The target is a short-chain dehydrogenase/reductase family oxidoreductase from Pseudomonas: MNFNEETVLITGGASGMGASHVRAFHALGANVVIADIASGLGQELSEELGDRALYVHLDVADEGSWRSAVAATNVTFGATSVLINNAGIIGIEALDADDSGLFRKMLDINLTGSYLGIAAVIGDMRKRGGGAIVNIASTAAVRGYPLASAYCASKWGVLGLTKAAALELAHDNIRVNAVLPGPVQTPMTAPHDLSAVLSVQPIARAAQPEEISRMVTFLAHRDSGYITGAEFLVDGGSTLGSIPKNWRELHK

The starting binder is a nanobody, numbered sequentially along its chain: QVQLVESGGGLVQAGGSLKVSCAASGRTVSYMDMAWFRQAPGKEREFVSGINFFGGTNYADSVKGRFTISRDNTKNTVSLQMDSLKPEDTAVYYCAARFFYSESPSIPGEYDYWGQGTQVTVSS

In silico complex, binder last:
Amino acid sequence: MNFNEETVLITGGASGMGASHVRAFHALGANVVIADIASGLGQELSEELGDRALYVHLDVADEGSWRSAVAATNVTFGATSVLINNAGIIGIEALDADDSGLFRKMLDINLTGSYLGIAAVIGDMRKRGGGAIVNIASTAAVRGYPLASAYCASKWGVLGLTKAAALELAHDNIRVNAVLPGPVQTPMTAPHDLSAVLSVQPIARAAQPEEISRMVTFLAHRDSGYITGAEFLVDGGSTLGSIPKNWRELHK
Amino acid sequence: QVQLVESGGGLVQAGGSLKVSCAASGRTVSYMDMAWFRQAPGKEREFVSGINFFGGTNYADSVKGRFTISRDNTKNTVSLQMDSLKPEDTAVYYCAARFFYSESPSIPGEYDYWGQGTQVTVSS
């Protein structure tokens, strides 16, 4: 598997899972565009990777920012052939809390930002004769979490966007799929808090970012040409159901 | 409306210790990403340390191993314990908050609420 001569734009690419995606595509021969608001981290990653890496500033909720990022991509590498909609935020807030703007902000970043990305790249993908789009959703797209109504709504919306875009763009040879990660180990995640959540998960650990990136690169690759409009859980079985902690002892 | 008030600044000799605290009102600190930034005269505001609402902590390389961020949900405060202080740690220290988690804690523009700052001066 290689991505030679592909131009891959990764939103939120300067850190966390996004940086893992950037590294994975770069190692497979792609030109990678690290699109992030974090200019310091993004420039550091671009310099580390050297050739075939470009940092661009991108606020995914701002249409003008998308135009600038796509223009810079075109000048450096040519048309975007793969888009990874990875940028996102998560917040918690009770339903009866004062209107803080958080609900709207999460929809704007997580959902509208993904839509704007698709809109920004599909013209160039059509001219190239095709492309691939991978939206990073979440297990929160298929199950609820208390205090996370905005996050759940935004990620469920990403699945709807994925299906609509896949249907609309199939004739253009543009595929659109979603990856639904469970908990992922990043430097910003407190290990202690994760252990409580993970105790009821069939694969009782968080994923390494690279485990998510393997699915992302698989879906984006030209050999996945029959896969569109699909949702891929990479969640250690966390959404399958509930089992008693001692179920094995109950059957002895 | 969230309000943040810093306290605990002062003058300390090099090698000494100081604790600065940020009292929050209007929202529980465990529902916010909280951070400390600092600004020395003639320099830009820089990230020092953060604590997200998952409990994860992050530190700038220049302070790692010397500074410890913590929060107290009972007092609704976030504190920064600063040990082994150096003259280059002299700055106004600002508490900041945002209502969401992001992988990039170091971007001042993502923080909507700021305290007025507290001066820390480290003498030679």

All structures and outcomes here are computed predictions, plausible but unverified by measurement.

Will G55→S + F100→L let the binder engage the target more strongly? No, far less strongly, the model predicts. In the starting design, F100 in the binder's CDR3 loop lies against target I89 and K105, while G55 in CDR2 grazes target A190 and D193. After the substitutions, the binder can no longer be placed reliably. Leucine may cover too little of the surface the ring occupied, or CDR2 may need glycine's flexibility, but the two cannot be separated here.

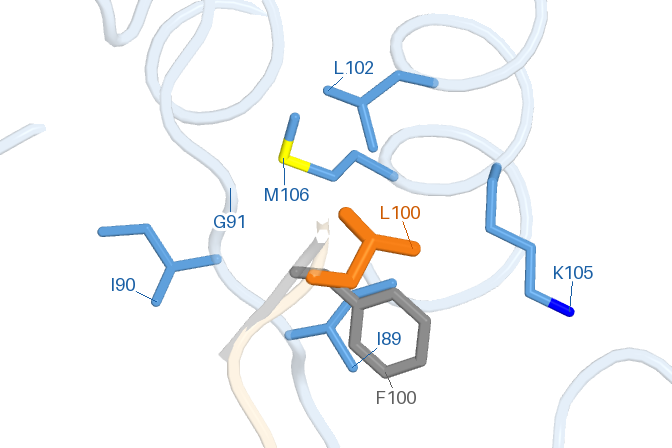
F100→L near target I89, L102 and K105, with the old side chain gray, the new one orange and target residues blue. Each close-up shows one of several predicted models, with close polar atoms joined by dashes; some don't hold up in repeat predictions, and the text doesn't count them.

Does F99→L + I107→V favour binding or disfavour it? It is predicted to favour it. Both CDR3 side chains shrink but stay hydrophobic. L99 keeps target L102 and gives up S100, while V107 still meets target I37 and A38. Binder F100 now reaches target L102 and binder Y101 reaches target T189, although binder F54 loses target I90. Less bulk may let the loop settle more comfortably. Both substitutions are carried forward.

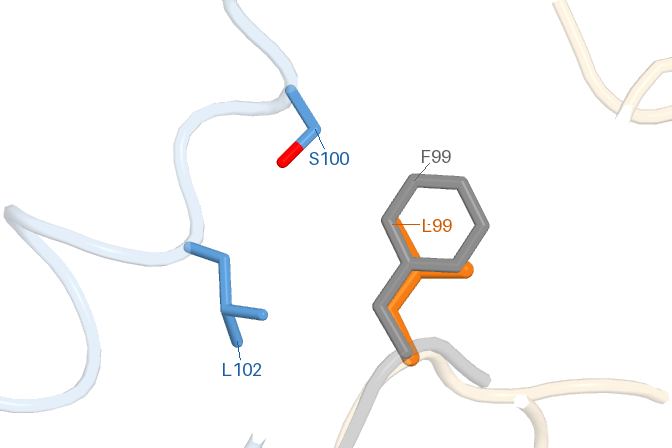
F99→L beside target S100 and L102.

How would G56→I change the interaction with the target? It would be expected to weaken it. G56 in CDR2 only brushes target A190, whereas isoleucine rests against target M188 and T189. The added contact does not explain the loss; perhaps a branched side chain strains a backbone shape that glycine adopts easily.

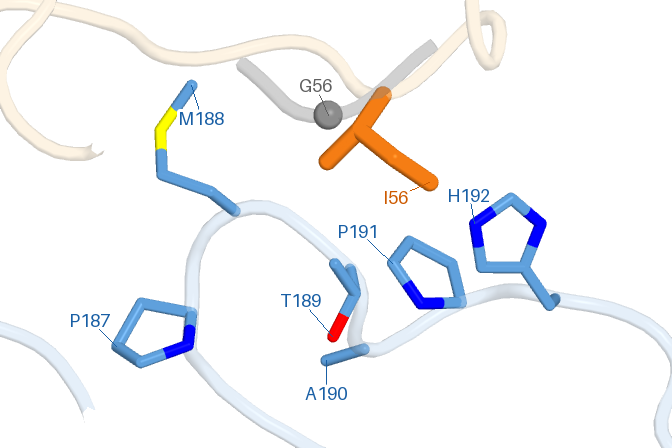
G56→I beside target M188, T189 and A190.

Could you say whether Y31→F is a favourable change for binding? It looks neutral in the model. In the best design so far, this CDR1 tyrosine has no consistent partner, and phenylalanine only skims target I92 and L147. Removing the hydroxyl seems to matter little, and Y31 stays.

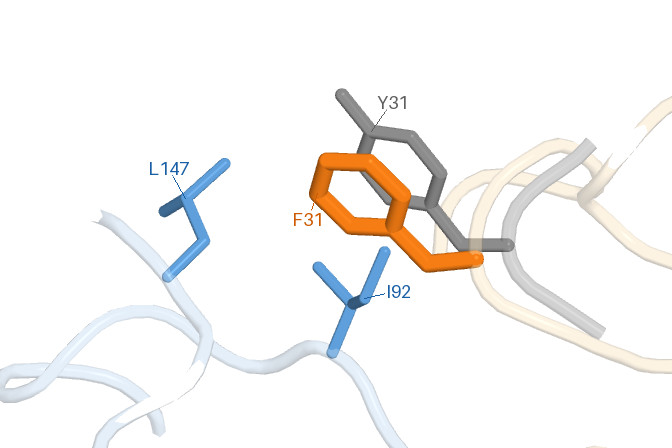
Y31→F near target I92 and L147.

Will G56→V + E103→R give the binder a stronger hold? No, a weaker one is predicted. E103 in CDR3 lightly touches the target around S15, G16 and T186. Arginine makes a hydrogen bond to target S15 and a salt bridge to D36, while binder V56 merely grazes target D193. But the binder shifts, and its L99, Y101 and V107 lose target L102, T189 and I37, respectively. An attractive new charge pair may not repay what is lost elsewhere, though either substitution could be responsible.

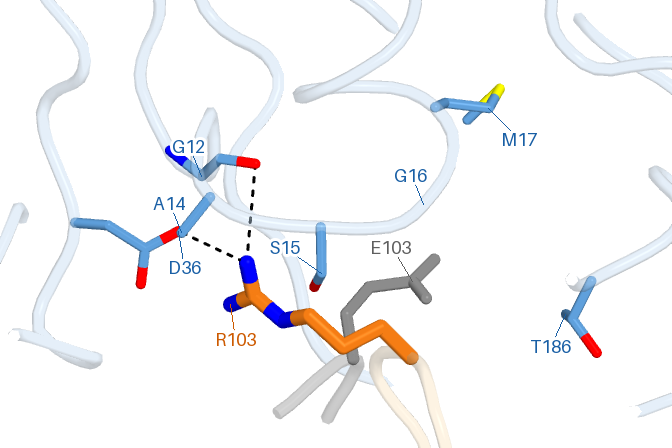
E103→R among target S15, G16, D36 and T186.

Does F53→E + Y101→G favour binding or disfavour it? It heavily disfavours it in the model, which finds no dependable arrangement for the complex. F53 in CDR2 normally covers target I92, and Y101 in CDR3 lies against target I90 and T189, sharing a backbone hydrogen bond with I90. Glutamate brings charge to a hydrophobic contact, while glycine removes a ring and loosens the backbone. Either could account for the result.

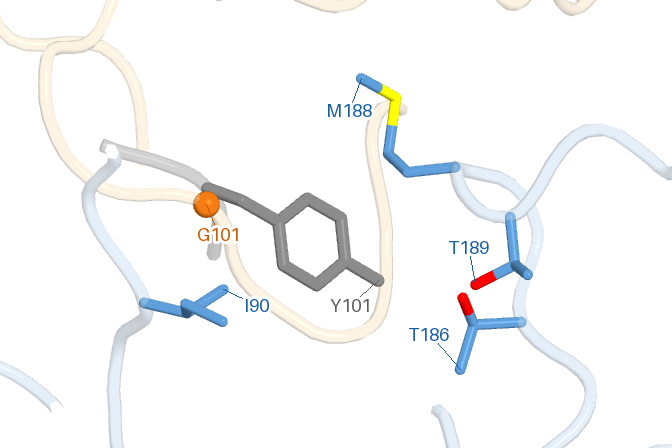
Y101→G beside target I90, M188 and T189.

How would L99→F + E110→D change the interaction? It would weaken it, according to the prediction. The restored phenylalanine meets target L102 just as leucine does, but the shorter aspartate in CDR3 nearly loses target I37, suggesting that glutamate's length matters. Binder F54 regains target I90 and binder E103 gains a hydrogen bond to the backbone of target M17, while binder Y101 loses target T189. Neither substitution is kept.

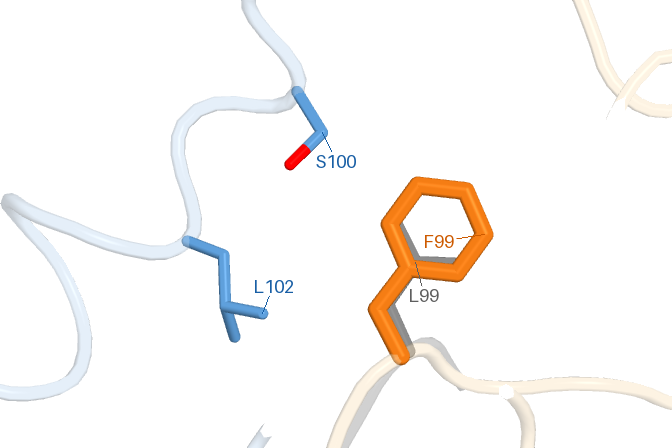
L99→F beside target S100 and L102.

Would you call G56→M + L99→Y a favourable change? No, it is predicted to be very unfavourable. Methionine adds a long side chain where glycine sits close to target A190, and tyrosine puts a larger, polar-tipped group where leucine meets target L102. Crowding is plausible at either site, but the modelled complex is too uncertain to show it.

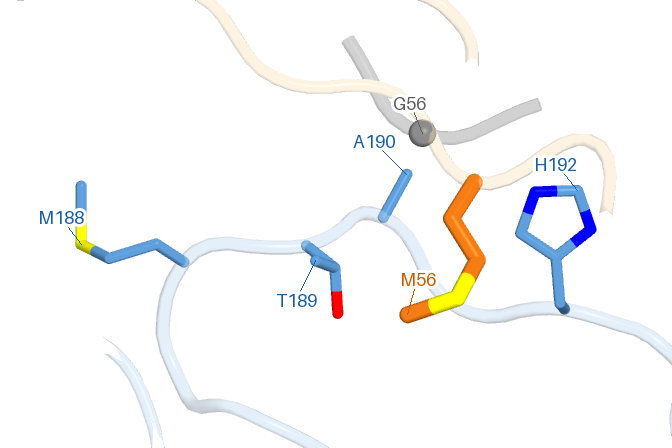
G56→M near target M188, T189, A190 and H192.

Will F53→M let the binder engage the target more strongly? Yes, the model expects stronger binding. Methionine keeps the ring's contact with target I92, and the binder's neighbouring F54 returns to target I90. A slimmer, flexible hydrophobic side chain may let both residues fit this target loop at once. With M53, this becomes the best design so far.

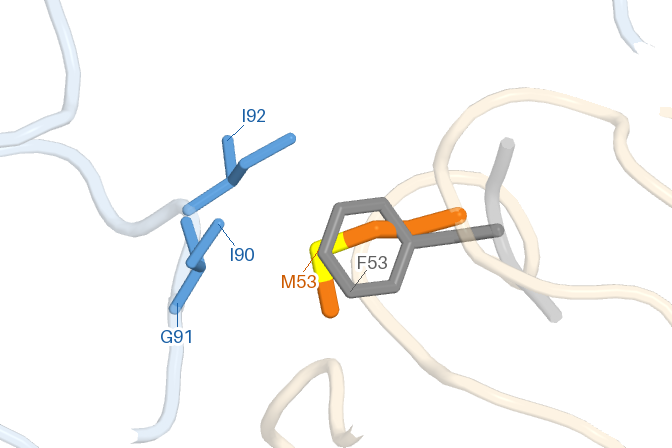
F53→M against target I90, G91 and I92.

Does M53→L + S104→N help binding or hinder it? It hinders it, in the prediction. Leucine still meets target I92. S104 in CDR3 only brushes target S15, A38 and L41, whereas asparagine presses against the last two. A polar amide may suit those nonpolar neighbours poorly, or branched leucine may fit less well than methionine.

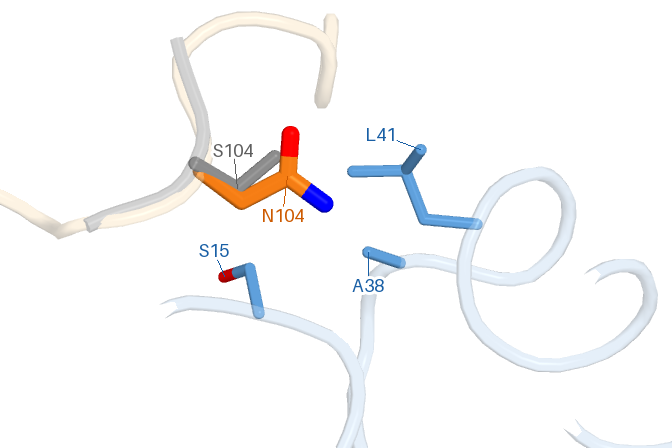
S104→N near target S15, A38 and L41.

What would F54→L + S104→T do to the interaction? It would be expected to weaken it. In CDR2, leucine gives up the ring's contact with target I90 and only skims T189, A190 and D193. Threonine gains a hydrogen bond to target S15 and contact with A38, and binder G56 forms a backbone hydrogen bond with target M188. Losing the aromatic contact may outweigh these gains, although threonine could carry its own cost.

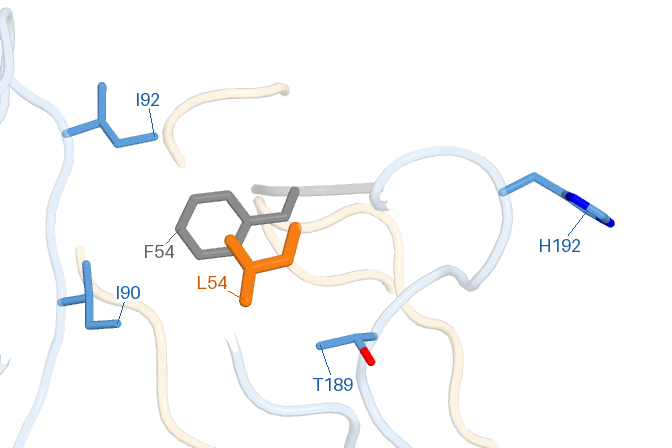
F54→L among target I90, I92, T189 and H192.

May I ask whether N52→S + N58→G is a favourable change? Yes, it is predicted to be favourable. Both CDR2 residues get smaller. Where N52 only grazes target T189, serine sits against target M188 and hydrogen-bonds to its backbone, while G58 largely gives up asparagine's contact with M188. Binder F54 adds target I92 and a backbone hydrogen bond with A190, and binder E103 settles against target S15. Trimming the pair may let CDR2 approach more closely, and both are carried forward.

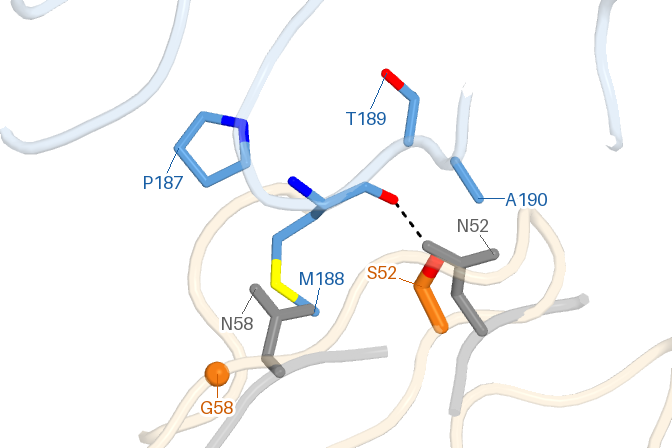
N52→S + N58→G beside target P187, M188, T189 and A190.

Will F100→Y + E103→D make the binder engage more strongly? No, about as strongly, the model suggests. Tyrosine keeps the ring's contacts with target I89, L102 and K105. The shorter aspartate loses glutamate's hydrogen bonds to target T186 and the M188 backbone, leaving only glancing contacts. The contacts do not explain why this costs so little, and the best design so far is unchanged.

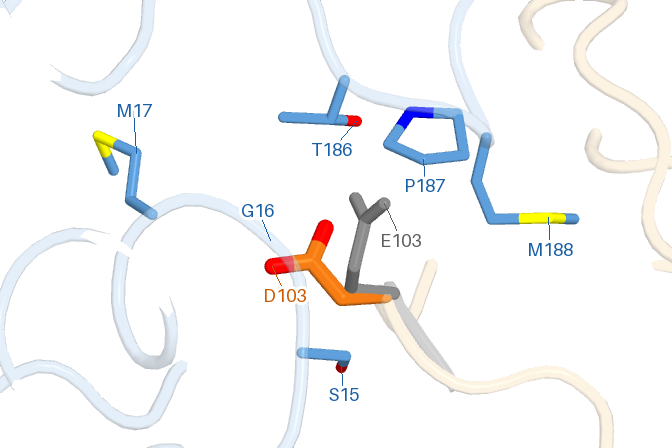
E103→D among target S15, G16, T186 and M188.

Does S102→N + S104→H favour binding or disfavour it? It is computed to disfavour it. At CDR3 position 102, asparagine, like serine, makes only slight contact around target I89. Histidine reaches further than S104, meeting target I37, A38 and L41 and hydrogen-bonding to D36. A close approach of like charges, binder D61 and target E44, also disappears. Yet binder E103 loses its close contact with target S15 and its hydrogen bond to the M188 backbone, so larger neighbours may be displacing it.

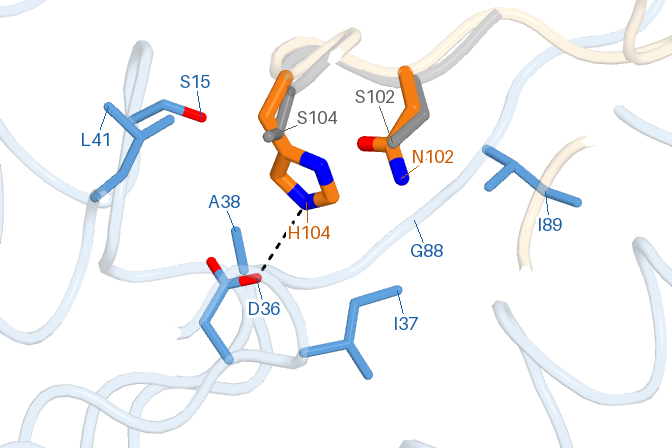
S102→N + S104→H near target D36, I37, A38, L41 and I89.

The best design overall carries N52→S + F53→M + N58→G + F99→L + I107→V and is predicted to bind far better than the start, in a confidently modelled complex.

Its sequence is: QVQLVESGGGLVQAGGSLKVSCAASGRTVSYMDMAWFRQAPGKEREFVSGISMFGGTGYADSVKGRFTISRDNTKNTVSLQMDSLKPEDTAVYYCAARLFYSESPSVPGEYDYWGQGTQVTVSS

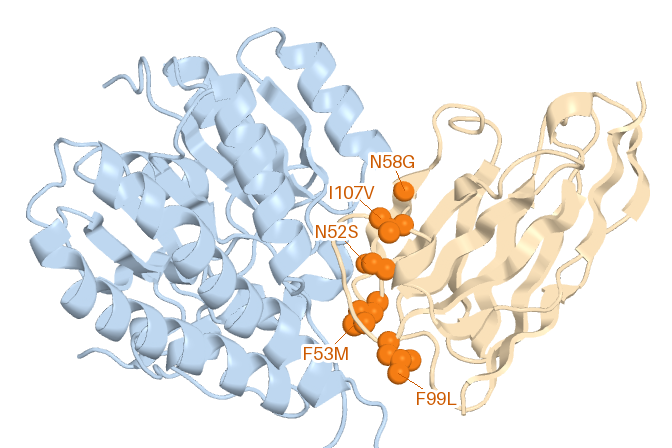
The whole final complex, with the target pale blue, the binder pale orange and the side chains that differ from the start as orange spheres.

So what does this target want from a binder? The predictions favour hydrophobic cover for its I89 to I92 loop, supplied by a flexible methionine at binder position 53 and aromatic rings at 31, 54, 100 and 101. Binder R27 adds a salt bridge to target E93, though it was never varied. Modest aliphatic side chains at 99 and 107, favoured as a pair, meet target L102 and the I37 and A38 patch, and binder E110 also reaches I37.

Around target M188, the predictions favour small CDR2 residues, with serine at 52 and glycines at 55, 56 and 58, apparently making room for backbone hydrogen bonds. Binder E103 and P105 also meet M188, and framework R71 pairs with target D193.

They argue against bulk at binder position 56 and, less certainly because those substitutions came in pairs, against enlarging 99, 102 or 104, putting a charge at 53, reversing the charge at 103, or removing the rings at 54, 100 and 101. On this surface, the predictions tend to favour trimming side chains around the aromatic contacts over reaching for new partners with larger ones.